Mutating a nanobody against a Streptomyces ribonuclease III family protein

The target is a ribonuclease III family protein from Streptomyces, or possibly one domain of it: MLDVSVAPETLARALTHRSYAEAHEVPDNEPLMALGDAVLGLVATETLFRNHPDLTKGELPRLRARMVNSITLARIARGVGLGRHVRISADEEAENGRDKPSVLADVLEAVVGAVCADQGRDAAVELVHRLFDPLVELTGAHQDDEPARTKSQRPARPNRSAQRHRRSGA

The starting nanobody, numbered sequentially along its chain, is: QVQLVETGGGLVQAGGSLRLSCATSGFDLGDNINGWYRQAPGKERELVASIITLNITAYADSVKGRFTISRDNAKNTISLEMNSLKPDDTAVYYCNIEEPIYGVTQNWGQGTQVTVSS

The predicted pose of the binder on its target:
């Protein structure tokens, strides 16, 4: 089990989307996002270098971008329930902000950045590996545009989803 | 409805240990920020420890290395293991669940007294 601890103010900041920060005049998570993005990029690059040592000059950046783009990060954040922890404004909540890929990707990056800032790079790298190991297996075996040709293990993508909102129709 | 009930407080000598437990109902612990706060007489309530998904934790500087927060989602329990207790740890300890959805709602237990004698 990854045993990760961060300072309370750093964790709270990582969970604070700019919409909430602007409404309450508190610091947002953007500097932590930047740090987290750097860690994610490092891990993605190392993984590709180790697993595909023959990549050409242009292939590495393209594959890295596929591993750490907003859609991928949002899927990971959604899978671990991170969106429920983020603080967003009431207006953003009304626009279903907790399920927006940009909000989800931002908070995942910020949490990685918070671990890096407080516990150092090795701890952040371990967190990233834990977050990505199940996705690497799924992505490697099943791309969203592949017509299921090698999909002996067909993830029906249950995602199970999606917690229904709790708003009542009354 | 929702409930948070703390147990495990009491009187202990300095250097001793206690384990606080918070029985919860009406929550999905994995979906929320779970924590322990404390309030000493004449002081404001302060965060002691919190835990979110992936078991990412946060501790007040004054308790790092001595206290450990944990949770058991199957038993709906949040725990605080307190070691190497000091008289300055004397306070009422509160279990807390923070629901960030819909504008951040704090849910509190009634508290349990911890008294550390010298």
């Amino acid at each position: 089990m990854l045993d990760v601890s961060v300072a309370p103010e750093t964790l709270a900041r990582a969970l604070t989307h700019r919409s909430y920060a602007e409404a309450h005049e508190v610091p947002d998570n953007e500097p932590l996002m930047a740090l987290g993005d750097a860690v994610l990029g490092l891990v993605a690059t190392e993984t590709l270098f180790r697993n595909h040592p023959d990549l050409t000059k242009g292939e590495l950046p393209r594959l890295r971008a596929r591993m750490v783009n907003s859609i991928t990060l949002a899927r990971i954040a959604r899978g671990v329930g991170l969106g429920r922890h983020v603080r967003i404004s009431a207006d953003e909540e009304a626009e279903n902000g907790r399920d927006k890929p940009s909000v989800l990707a931002d908070v995942l990056e910020a949490v990685v950045g918070a671990v890096c800032a407080d516990q150092g790079r090795d701890a952040a790298v371990e967190l990233v590996h834990r977050l990505f190991d199940p996705l690497v297996e799924l992505t490697g075996a099943h791309q969203d545009d592949e017509p299921a040709r090698t999909k002996s293990q067909r993830p029906a993508r249950p995602n199970r989803s999606a917690q229904r909102h709790r708003r009542s129709g009354a | 409805q929702v409930q948070l009930v703390e147990t495990g407080g009491g009187l202990v000598q300095a250097g001793g240990s206690l384990r606080l437990s918070c029985a919860t109902s009406g929550f999905d612990l994995g979906d929320n920020i779970n924590g322990w706060y404390r309030q000493a007489p004449g002081k404001e309530r302060e965060l002691v420890a919190s835990i979110i998904t992936l078991n990412i934790t946060a501790y007040a500087d004054s308790v790092k290395g001595r206290f450990t927060i944990s949770r058991d989602n199957a038993k709906n329990t949040i725990s605080l293991e307190m070691n190497s207790l000091k008289p300055d740890d004397t306070a009422v300890y509160y279990c807390n669940i923070e629901e960030p959805i819909y504008g951040v709602t704090q849910n509190w237990g009634q508290g349990t007294q911890v008294t550390v004698s010298s």

All structures and binding effects described here are computed predictions, not measurements.

The first mutant changes D to L at position 31, in CDR1, and its predicted affinity is lower. The binder's D31 lies against the target's R84 and forms a salt bridge with it, whereas the mutant cannot be placed reliably on the target. Leucine has no charge to offer the arginine, which probably explains the loss. The starting design remains the running best.

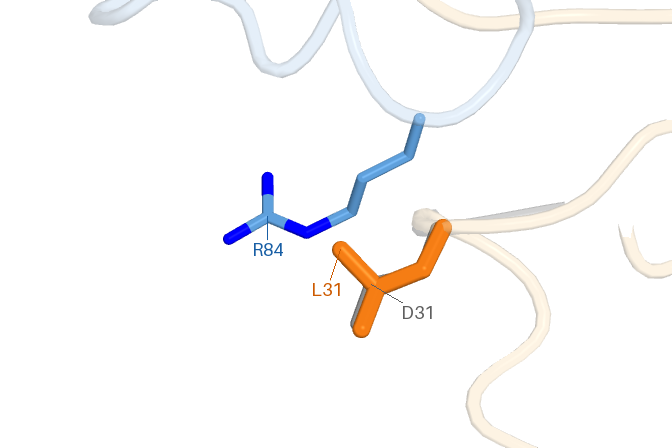
D to L at position 31 beside the target's R84, with the old side chain gray, the new one orange and target residues blue. In every panel, a dashed line is a polar contact in that particular model; only those that persist from model to model count as bonds in the text.

The next mutant combines I to V at position 52, in CDR2, with V to D at position 104, in CDR3. It ranks about the same. V52 keeps the isoleucine's contacts with the target's L11 and H85, while position 104 trades the target's R87 for a hydrogen bond and packing with its Y20. The binder's I56 also settles against the target's V4 and L11. These shifts bring no net gain, and neither mutation is kept.

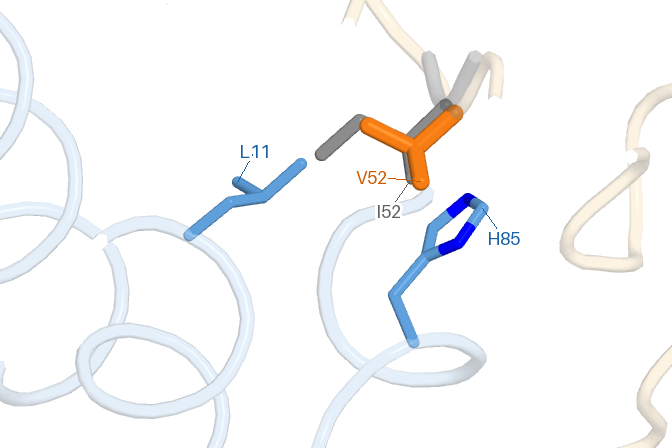
I to V at position 52, with the target's L11 and H85.

With I to P at position 52 and Y to R at position 102, in CDR3, the design is less likely to bind, by the model. I52 rests on the target's L11 and H85, Y102 only grazes its E93 and R98, and the mutant's placement is uncertain. Proline may distort the CDR2 backbone, or the added charge may be unwelcome; the two effects cannot be separated.

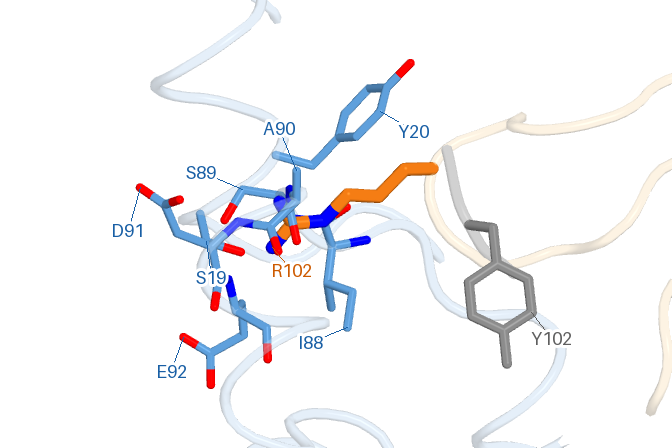
Y to R at position 102, laid onto the earlier pose, near the target's S19, Y20 and I88 to E92.

Changing N to S at position 55, in CDR2, along with I to Y at position 101, in CDR3, has a negative predicted effect. Both original residues are peripheral, N55 brushing the target's M1 and V4, and I101 its E93 and R98. The mutant has no dependable binding geometry, and such faint contacts do not explain why.

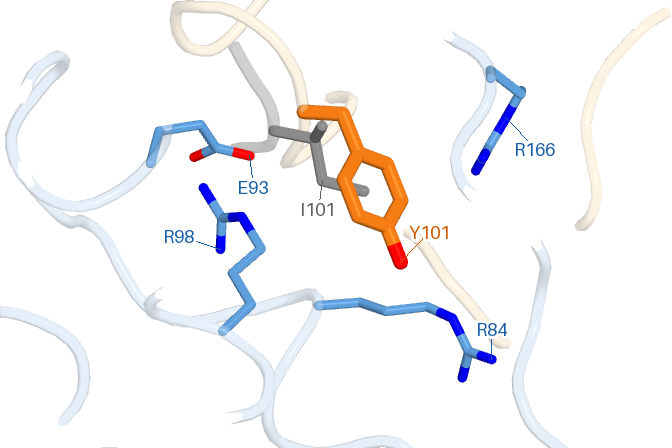
I to Y at position 101, laid onto the earlier pose, with the target's R84, E93, R98 and R166.

A mutant carrying I to F at position 56 and A to W at position 58, both in CDR2, ranks worse. I56 skims the target's V4, L11 and V111, and A58 sits on its P8. With both rings present, the model cannot settle on a complex. Crowding is a reasonable guess, since the binder's T57, between them, hydrogen-bonds backbone to backbone with the target's V4 and V6 and so holds this stretch close.

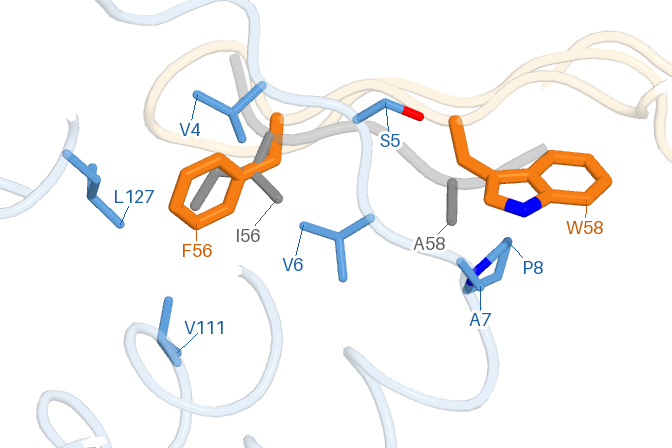
I to F at position 56 and A to W at position 58, with the target's V4 to P8, V111 and L127.

Y to F at position 59, in CDR2, leaves predicted affinity essentially unchanged. The tyrosine leans on the target's S5, while the phenylalanine makes only glancing contact with the target's S5, V6 and P8. The hydroxyl seems to contribute little, and the mutation is not carried forward.

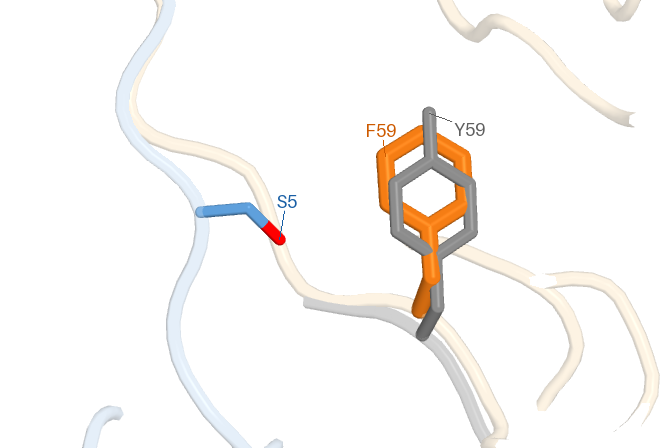
Y to F at position 59, beside the target's S5.

For I to F at position 52, predicted affinity is lower. The isoleucine fits against the target's L11 and H85, but with phenylalanine there is no trustworthy pose. As valine is tolerated in an earlier pair, this spot appears to suit a branched aliphatic side chain better than a large, rigid ring.

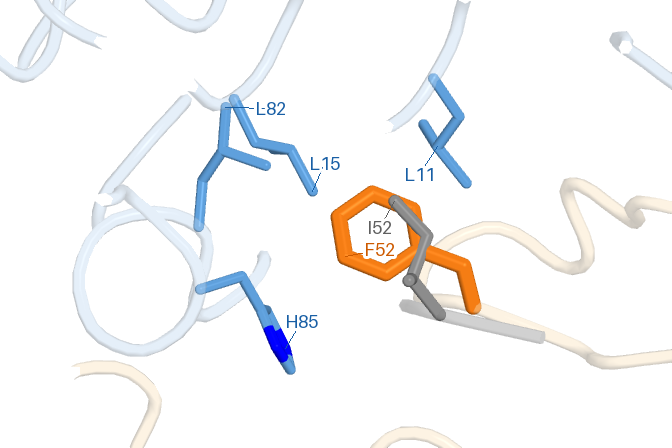
I to F at position 52, among the target's L11, L15, L82 and H85.

The predicted effect of T to I at position 53, in CDR2, is negative. T53 hydrogen-bonds to the backbone of the target's V80, nestles against its L82 and H85, and uses its own backbone for a hydrogen bond to that histidine. The mutant's position on the target is unresolved. Isoleucine is branched like threonine but larger and without the hydroxyl, so it probably leaves the target's backbone short of a partner in a tight space.

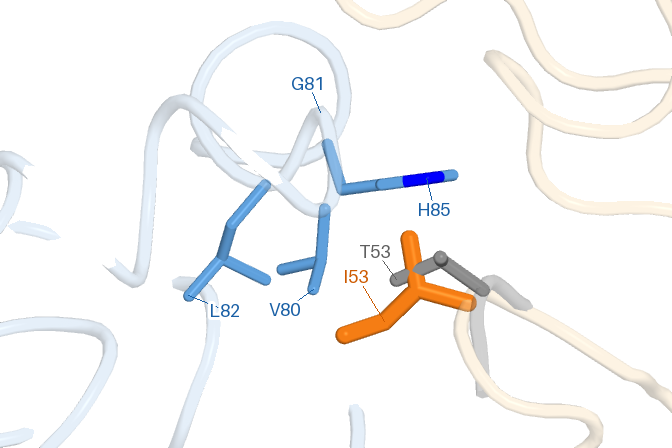
T to I at position 53, with the target's V80, G81, L82 and H85.

A to F at position 58 makes the nanobody less likely to bind, by the model. The alanine methyl meets the target's P8, and replacing it with a ring leaves no convincing complex. Here the mutation stands alone, which supports the idea that position 58 has little room to spare.

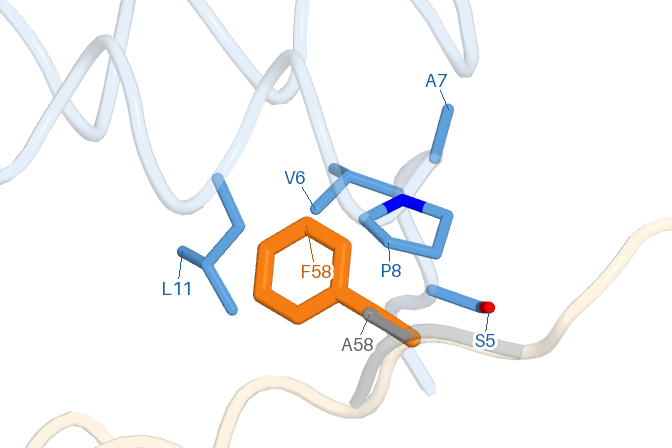
A to F at position 58, laid onto the earlier pose, with the target's S5 to P8 and L11.

The mutant with I to K at position 56 ranks worse. Although I56 only skims the target's V4, L11 and V111, all are hydrophobic, and the lysine version cannot be positioned with confidence. A charge here would likely shed water without finding a partner. Even a light contact can restrict the chemistry a position accepts.

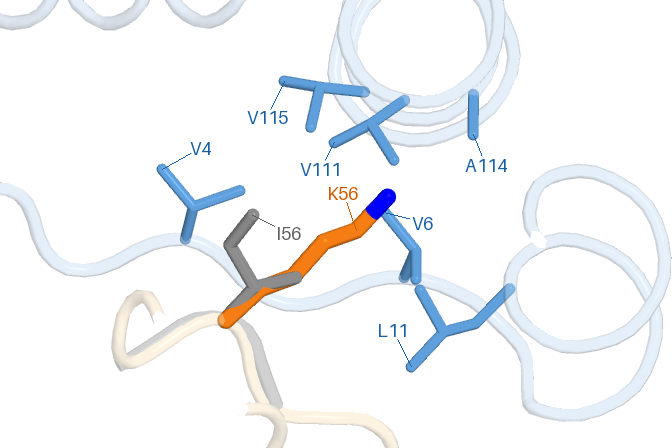
I to K at position 56, laid onto the earlier pose, near the target's V4, V6, L11, V111, A114 and V115.

V to R at position 104 has no clear predicted effect. The valine's contact with the target's R87 gives way to an arginine close to the like charge of the target's R98. The binder's I52 also loses the target's L11, and the backbone of its T57 loses a hydrogen bond to the target's S5. These changes look unfavorable, so the contacts do not explain the even result. The starting design is still the running best.

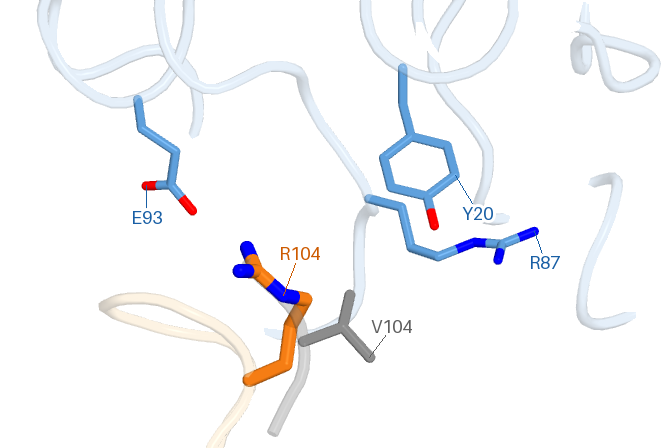
V to R at position 104, with the target's Y20, R87 and E93.

With V to S at position 104, predicted affinity is higher, and this mutant becomes the running best. Where valine presses on the target's R87, serine only brushes that residue and the target's Y20. The binder's E98 now forms a salt bridge with the target's R87, although its I52 loses the target's L11. A small, uncharged polar residue may free the arginine to pair with the glutamate, a bridge that neither charged replacement at 104 brings about.

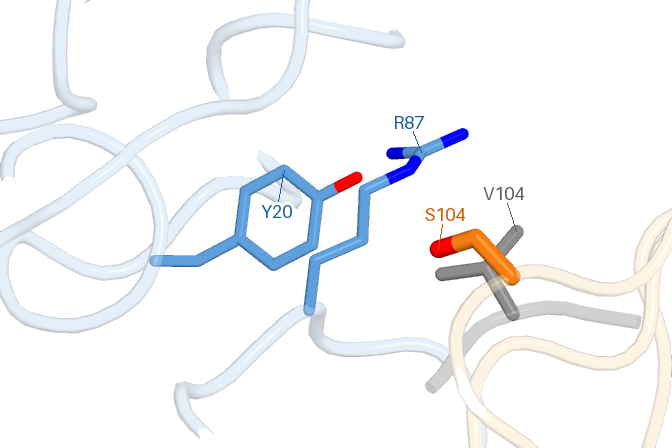
V to S at position 104, with the target's Y20 and R87.

On that background, P to G at position 100 and I to A at position 101, both in CDR3, together rank better and give the new running best. Beforehand, P100 rests on the target's H85 and makes a backbone hydrogen bond to its R98, which I101 also contacts. Afterwards, the backbone of G100 hydrogen-bonds to the target's H85, and A101 pairs backbone to backbone with the target's R84.

The change spreads across the interface. The target's H85 gains a backbone hydrogen bond from the binder's D31 and contact with its I33, but loses contact with the binder's I52 and the hydrogen bond from its T53. I52 also leaves the target's L15 and regains L11. Smaller, more flexible residues plausibly let CDR3 lie closer to the target's main chain, though neither mutation can be credited alone.

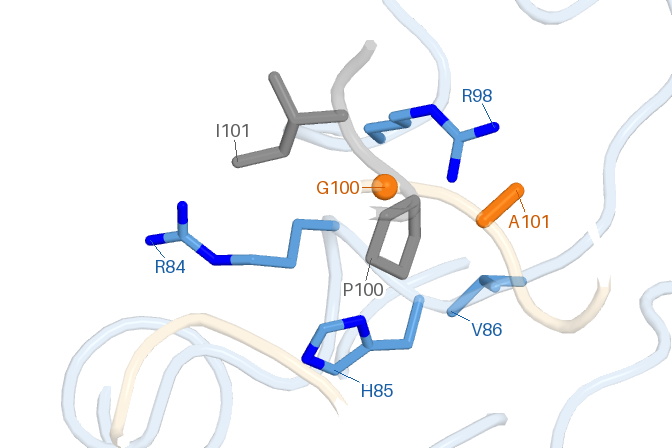
P to G at position 100 and I to A at position 101, with the old binder laid onto the new pose beside the target's R84, H85, V86 and R98.

S to M at position 50, in CDR2, has a positive predicted effect. The serine has no consistent contact with the target, while methionine reaches the target's L11. A long, flexible, nonpolar side chain probably fills unused space against that helix. The mutation joins S104, G100 and A101 in the running best.

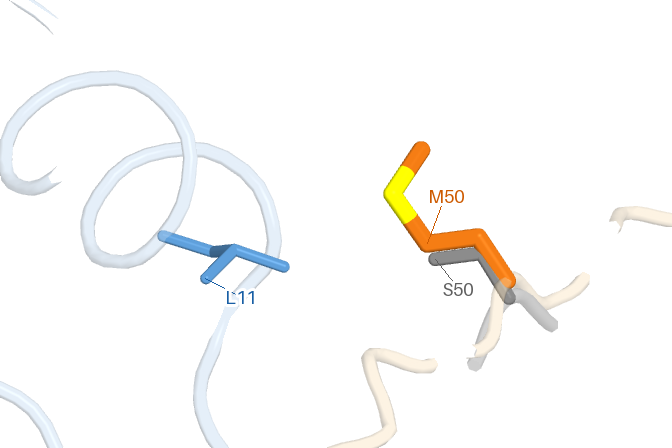
S to M at position 50, with the target's L11.

The mutant pairing A to G at position 58 with A to Y at position 101 is far less likely to bind, by the model. In the running best, A58 meets the target's P8, and A101 pairs with the backbone of the target's R84 while lying against its R87. The mutant has no credible pose. Glycine removes a methyl contact and loosens the chain, and tyrosine may be too bulky for the close approach of CDR3. Either could be responsible, and both are discarded.

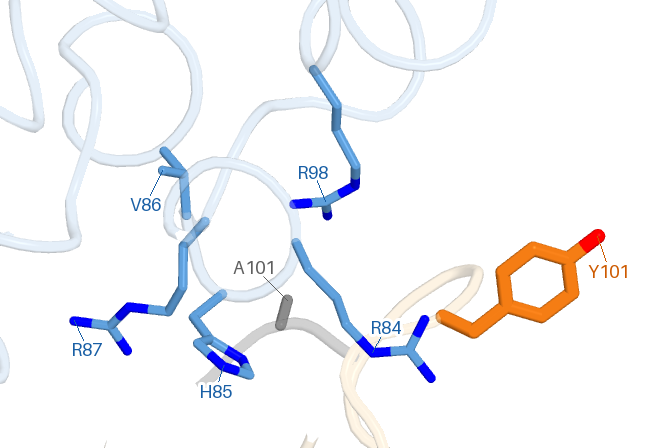
A to Y at position 101, laid onto the earlier pose, with the target's R84 to R87 and R98.

The best design overall carries M50, G100, A101 and S104. It ranks far better than the start, and its interface is predicted with confidence. Its sequence is: QVQLVETGGGLVQAGGSLRLSCATSGFDLGDNINGWYRQAPGKERELVAMIITLNITAYADSVKGRFTISRDNAKNTISLEMNSLKPDDTAVYYCNIEEGAYGSTQNWGQGTQVTVSS

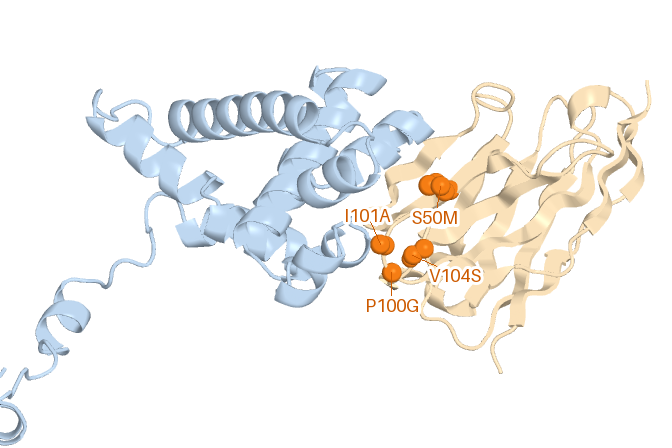
The final complex, with the target pale blue, the binder pale orange and the side chains that differ from the start as orange spheres.

The predictions favor a binder that lies close along two stretches of the target's backbone. At the target's V4 to V6 strand, the binder's T57 supplies the hydrogen bonds. At the target's R84 and H85, they come from the backbones of the binder's D31, G100, A101 and Y102, with small residues favored jointly at 100 and 101. The binder's I33 covers the target's H85, and its Y102 ends up against the target's A12, L15 and R87.

Around these bonds, the model prefers fitted nonpolar side chains: the binder's M50 and I52 on the target's L11, L47 and A58 on its P8, and L54 on its V80 and L131. It also favors threonine at binder position 53, bonded to the backbone of the target's V80, and serine at 104. Aspartate is preferred to leucine at 31, although its early salt bridge is not seen in the final complex. The changes to avoid, by these predictions, are aromatic rings at 52 or 58, lysine at 56 and isoleucine at 53. Proline at 52 and tyrosine at 101 are also suspect, but appear only alongside other mutations.